The target is a gamma-butyrobetaine hydroxylase-like N-terminal domain-containing protein from Caldilineaceae, or possibly one domain of it.

Target sequence: MTTNPGARPQEITINRAASVMRILWLDGHASEFPLRWLRANCPCATCREERRAATMAVADPLRLTATPPPSTEVMGAEFVGQYAIRLTWSDGHATGIFPFAALRACCPCSTCNPEGMPSLVID

The starting design is an 83-residue minibinder: QLIPEALFRQYMGLGSDYVYYIKDASYERLSDGRSRLRLYVRAVYRDDPDRDEPPYYIYFNFLFAGDDIVEVNWRFPLVYPNQ

The site consists mainly of two target stretches, P9 to A17 and M75 to A84. The binder's fourth strand pairs with the first through backbone hydrogen bonds, while its first helix lies against the second. All structures and effects on binding here come from computation, not experiment. Residues belong to the binder unless marked as the target's, and each trial is built on and compared with the reference, the best design so far.

Trial 1 makes Y11F and D17R. Of the starting design and this variant, the better predicted binder is the variant. In the first helix, Y11 hydrogen-bonds to the backbone of target M75. F11 gives up that bond but extends its packing from target M75 and G76 to A77. Loop residue R17 only grazes target E78 and V80, though replacing an acid near a glutamate may help. Either edit could be responsible, and both enter the reference.

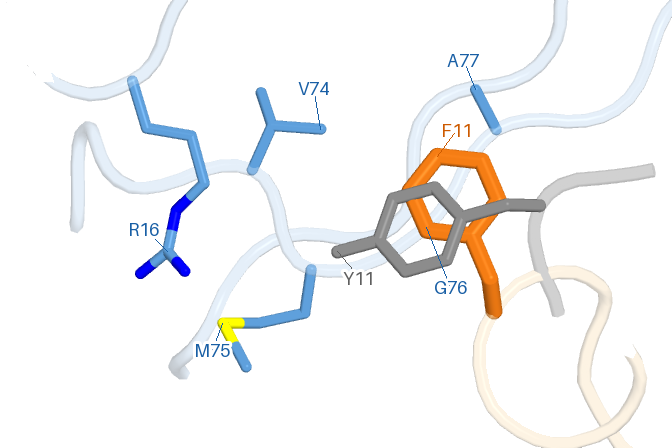
Y11F near target R16 and V74 to A77, with the old side chain gray, the new one orange and target residues blue. Only one of the repeated predictions is pictured each time, with dashes for its possible hydrogen bonds; the text goes by what most predictions agree on, which may be fewer bonds.

Trial 2 makes I69L and V72M. Predicted engagement of the target stays about the same. Both fourth-strand positions keep their backbone hydrogen bonds, and M72 adds packing against target I14, R16, V74 and M75. Losses elsewhere, including F11 against target A77, may offset this. The reference stands.

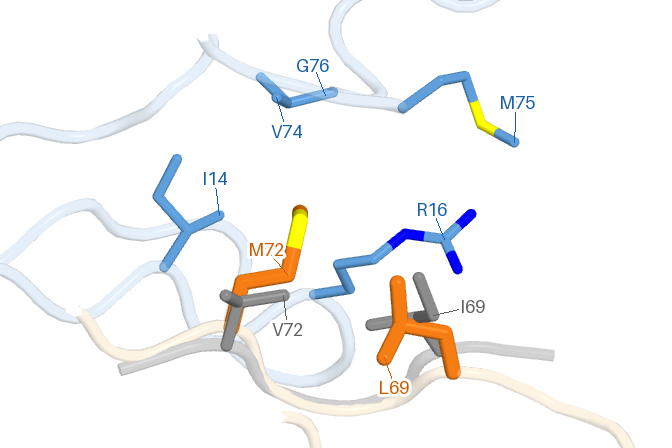
V72M and I69L beside target I14, R16, V74 and M75.

Trial 3 makes W74R and F76Y. This variant is expected to bind far less tightly than the reference. W74, on the fourth strand, lies against target I12, I14 and A77, and loop residue F76 against target P9. The variant cannot be placed reliably, so its contacts are unknown, but a charge probably suits that nonpolar patch poorly. Neither edit is kept.

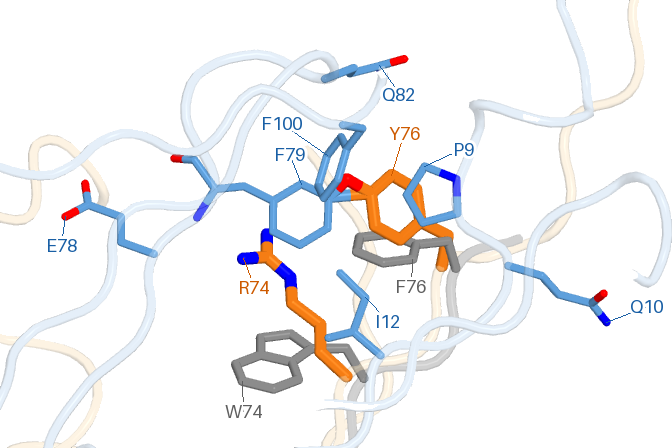
W74R and F76Y with target P9, I12, F79 and F100.

Trial 4 makes F11S and R17H. The computed effect on binding is a reduction. S11 forms a backbone hydrogen bond with target G76 but lacks the ring's packing, which may matter more. H17 remains marginal, and S16 and Y20 lose their hydrogen bonds to target E78. Both edits are dropped.

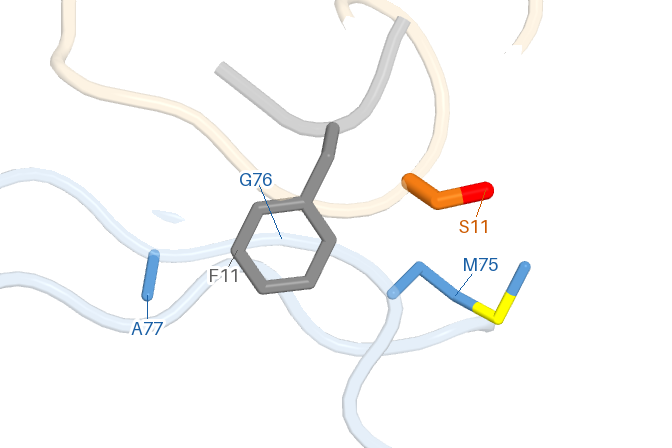
F11S beside target M75, G76 and A77.

Trial 5 makes F11Y and N73L. Between reference and variant, the prediction favors the reference by a wide margin. The restored tyrosine no longer reaches target A77. On the fourth strand, leucine rests against target E11 but cannot reproduce the hydrogen bonds from N73 to target E11 and T13. A new salt bridge between R75 and target E11 apparently does not compensate, and the reference stays.

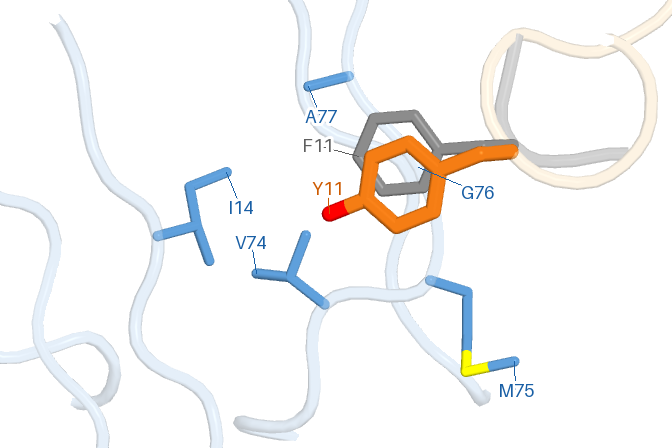
F11Y near target I14 and V74 to A77.

Trial 6 makes W74L and F76Y. Modelled engagement of the target strengthens. The smaller L74 keeps the backbone pairing with target I12 and packs against target A77 and F79. Y76 retains contact with target P9, adds target F79, Q82 and F100, and hydrogen-bonds to the backbone of target G81. Since trial 3 also contains F76Y, leucine is clearly preferred to arginine at 74, although the gain over the reference cannot be assigned to either edit. Both are carried forward.

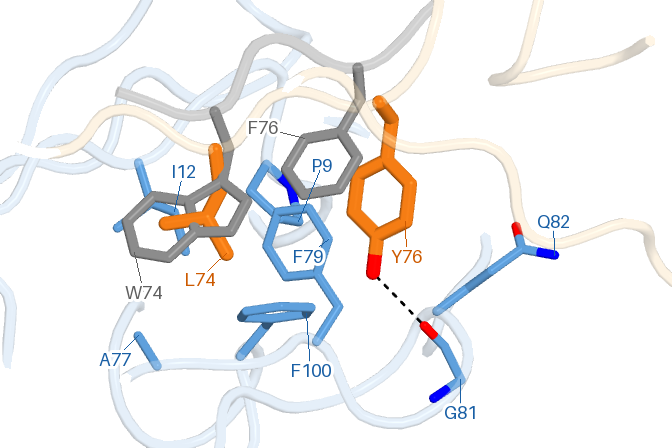
W74L and F76Y among target P9, A77, F79, G81 and F100.

Trial 7 makes G15S, I58E and N73T. As modelled, the variant may well bind about as tightly as the reference. Loop residue S15 only brushes target E78 and R86, and E58, on the third strand, meets target F79 as isoleucine does. T73 keeps the hydrogen bond to target T13 and trades the one to target E11 for packing. The reference is unchanged.

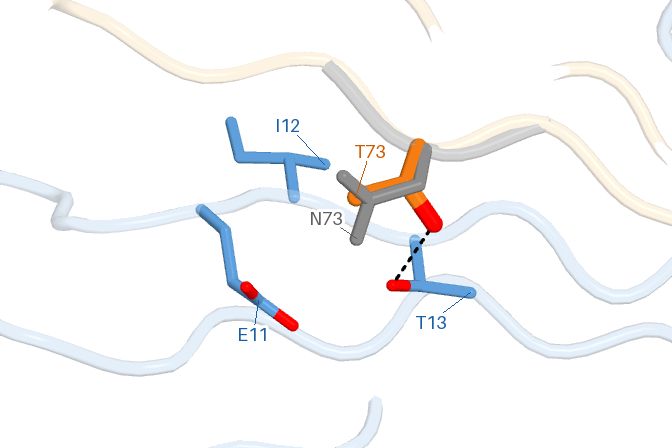
N73T beside target E11, I12 and T13.

Trial 8 makes G15S, N73T and L78K. Judged against the reference, the predicted effect is an improvement. This time S15 hydrogen-bonds to target E78, where glycine offers no side chain, and Y18 packs against the same glutamate. T73 behaves as before, and loop residue K78, like the leucine, hardly reaches target Q10. The difference from trial 7 lies in keeping I58, adding K78 or both, and the contacts at those positions do not explain it. All three edits join the reference.

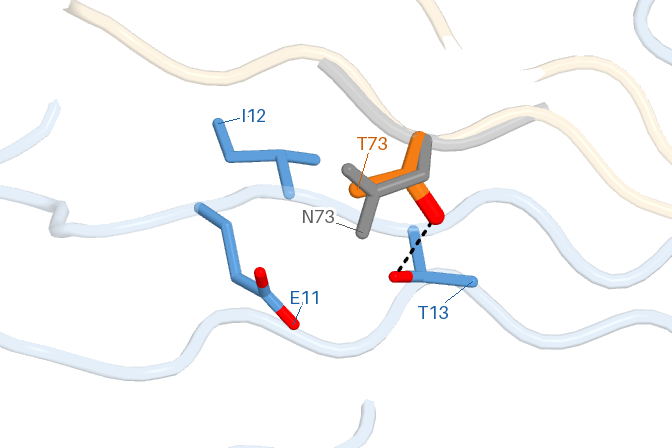
N73T with target E11 to T13.

Trial 9 makes M12Y and V70R. Of the two designs, the reference is the better predicted binder. M12, in the helix, lies across target A77 and E78, whereas tyrosine keeps only the alanine contact. Y18 and Y20 also lose their packing against target E78, perhaps because a rigid ring fits less easily than methionine. R70 preserves the backbone pairing with target R16 but brings like charges close. Neither edit is retained.

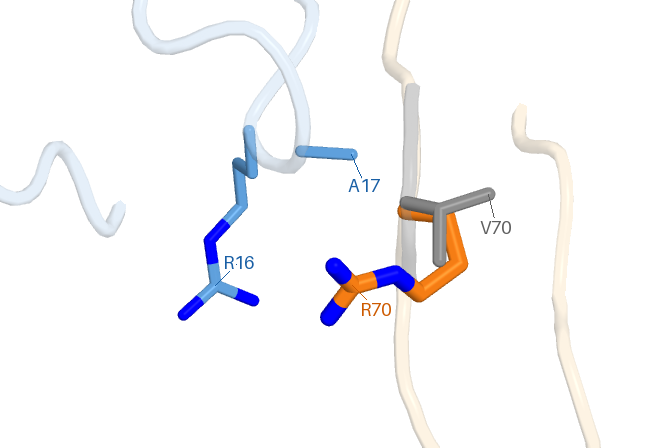
V70R beside target R16 and A17.

Trial 10 makes F11T and I58L. Predicted engagement falls sharply. T11 only skims target M75, L58 loses the contact I58 has with target F79, and the binder shifts on the target. Y18 also loses its hydrogen bond to the backbone of target G81. The original side chains may together hold the binder in place, and the reference keeps them.

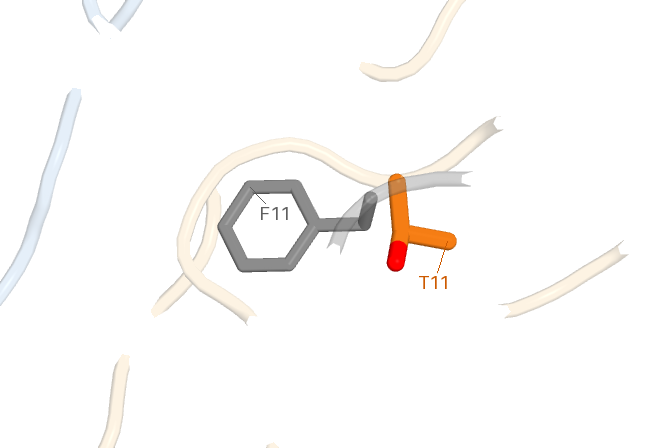
F11T, with the old binder laid onto the new pose and no target residue near enough to draw.

Trial 11 makes Y18W and Y45I. The variant is expected to bind much less tightly than the reference. On the first strand, Y18 packs against target E78 and hydrogen-bonds to the backbone of target G81. Tryptophan, bulkier and without the hydroxyl, scarcely meets either. I45, on the second strand, loses only a faint contact with target G81, so position 18 seems the likelier cause. Both edits are discarded.

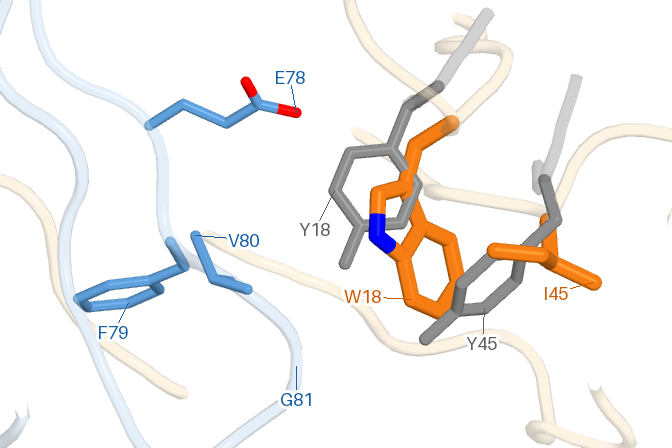
Y18W and Y45I near target E78 to G81.

Trial 12 makes F11A and E71D. The computed effect on binding is a large reduction. Alanine makes no lasting contact where F11 covers target M75 to A77, and neighboring M12 loses its packing too. On the fourth strand, the shorter D71 leaves target T13 and only grazes target I14 and N15. The reference stands.

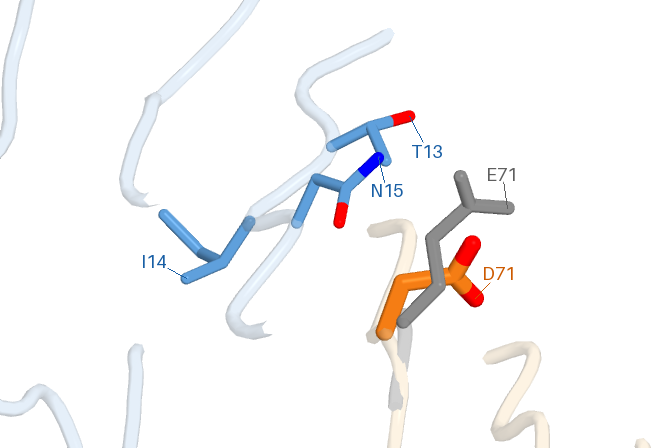
E71D beside target T13, I14 and N15.

Trial 13 makes M12F and Y76F. Between this variant and the reference, the better modelled binder is the reference. F12 makes only glancing contact with target A77 and E78. Without the hydroxyl, F76 loses the hydrogen bond to target G81, and its packing shrinks to target F79, though it regains a backbone bond with target Q10. The hydroxyl may help seat the ring, but its effect is not isolated. Neither edit is kept.

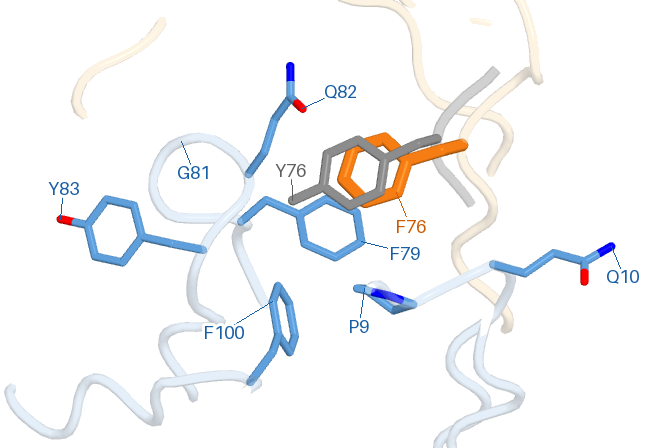
Y76F among target P9, Q10, F79, G81 and F100.

Trial 14 makes F11I and E71D. Computed engagement of the target weakens greatly. D71 packs against target T13 and N15 this time, yet I11 finds no stable contact and M12 again comes away from target A77 and E78. Hydrophobicity alone seems insufficient at 11, although E71D, shared with trial 12, could contribute to both results. The reference stays.

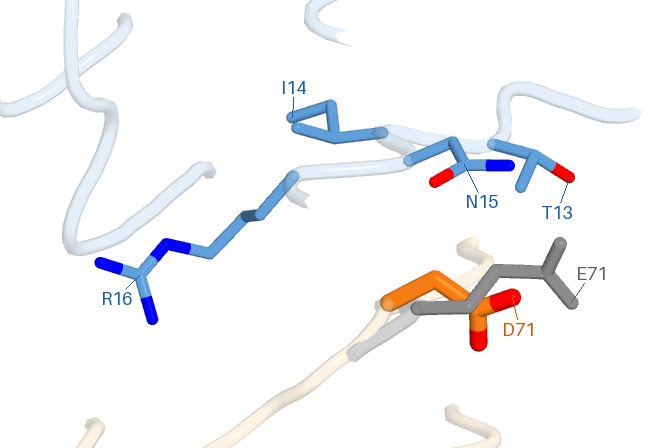
E71D with target T13 to R16.

Trial 15 makes Y18W, I69F and V72E. The variant is predicted to bind far less tightly than the reference. W18 meets target V80 but lacks the hydrogen bond to target G81. F69 gains packing against target R16, V74 and M75, and E72 reaches target G76 and A77, hydrogen-bonding to the latter's backbone. Meanwhile F11 loses target M75 to A77 entirely, suggesting that the new side chains compete for its surface. All three edits are dropped.

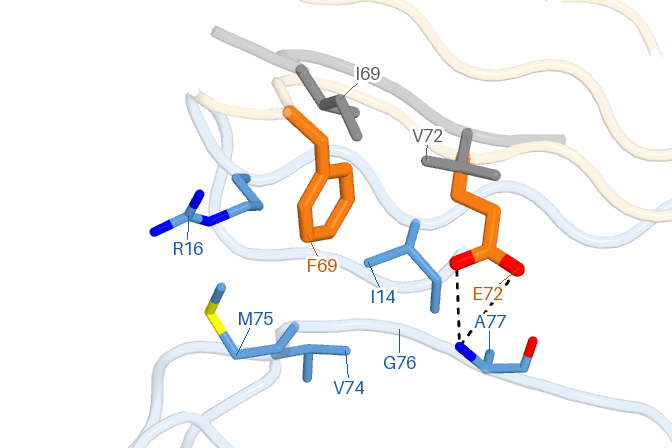
V72E and I69F near target R16 and V74 to A77.

Trial 16 makes Y45R, P54N and L74Y. The predicted effect is a steep drop in binding. Neither R45 nor loop residue N54 holds a contact, so the proline's packing against target Q82 is gone. Y74 keeps the leucine's contacts and adds a hydrogen bond to the backbone of target A77, but Y76 loses its bond to target G81. The larger ring may disturb Y76, though the other edits could too. The reference is unchanged.

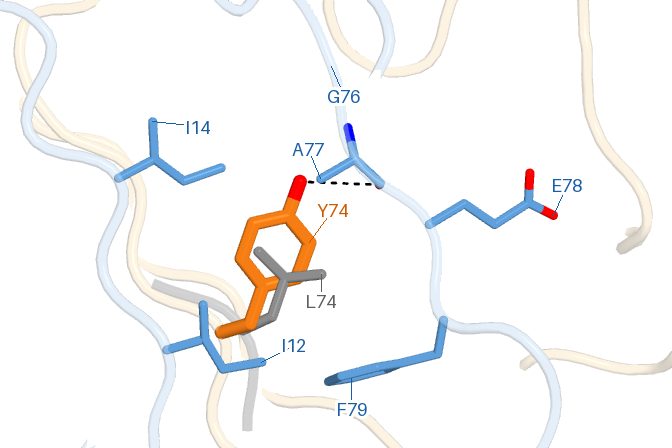
L74Y among target I12, I14, A77 and F79.

Trial 17 makes F60R, L74I and Y76F. Of the two designs, the reference is by far the better predicted binder. I74, branched closer to the backbone than leucine, loses the packing against target A77 and F79. F76 packs only against target P9 and cannot supply the hydroxyl bond to target G81. R60, on the third strand, stays marginal to target A77, though its charge could unsettle nearby nonpolar packing. None of these edits is kept.

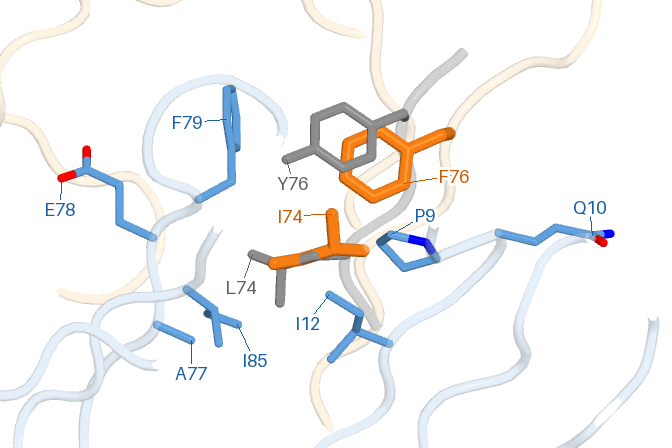
Y76F and L74I with target P9, I12, A77 and F79.

The best design overall comes from trial 8 and is predicted to bind far better than the start. It carries Y11F, G15S, D17R, N73T, W74L, F76Y and L78K.

Final sequence: QLIPEALFRQFMGLSSRYVYYIKDASYERLSDGRSRLRLYVRAVYRDDPDRDEPPYYIYFNFLFAGDDIVEVTLRYPKVYPNQ

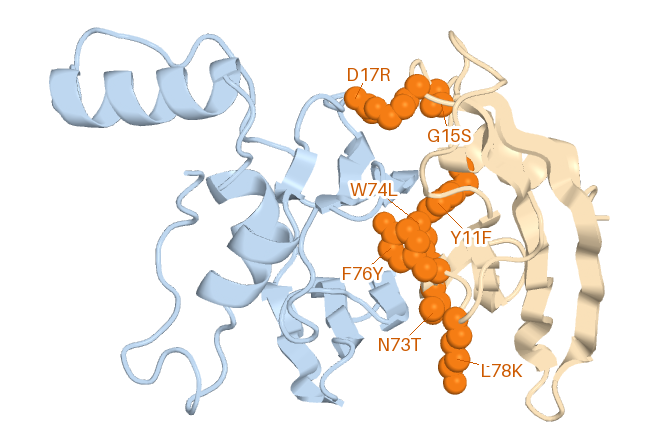
The final complex, with the target pale blue, the binder pale orange and side chains that differ from the start as orange spheres.

The predictions favor a binder whose strand at 69 to 74 pairs with the backbone of target I12, I14 and R16, with a small polar residue at 73 hydrogen-bonding to target T13. Beside that strand they favor well-fitted nonpolar side chains: phenylalanine at 11 over target M75 to A77, flexible methionine at 12, and leucine at 74 against target A77 and F79. Tyrosines at 18 and 76 combine packing with hydrogen bonds to the backbone of target G81, while S15 and Y20 offer hydroxyls to target E78.

Because edits always come in groups, preferences at single positions remain inferences. With that limit, the predictions favor avoiding small or branched residues at 11, aromatic rings at 12, tryptophan at 18, arginine at 74 and removal of the hydroxyl at 76. They also favor leaving room for F11, since variants that add contacts from 69 or 72 while losing those of F11 show no gain in predicted binding.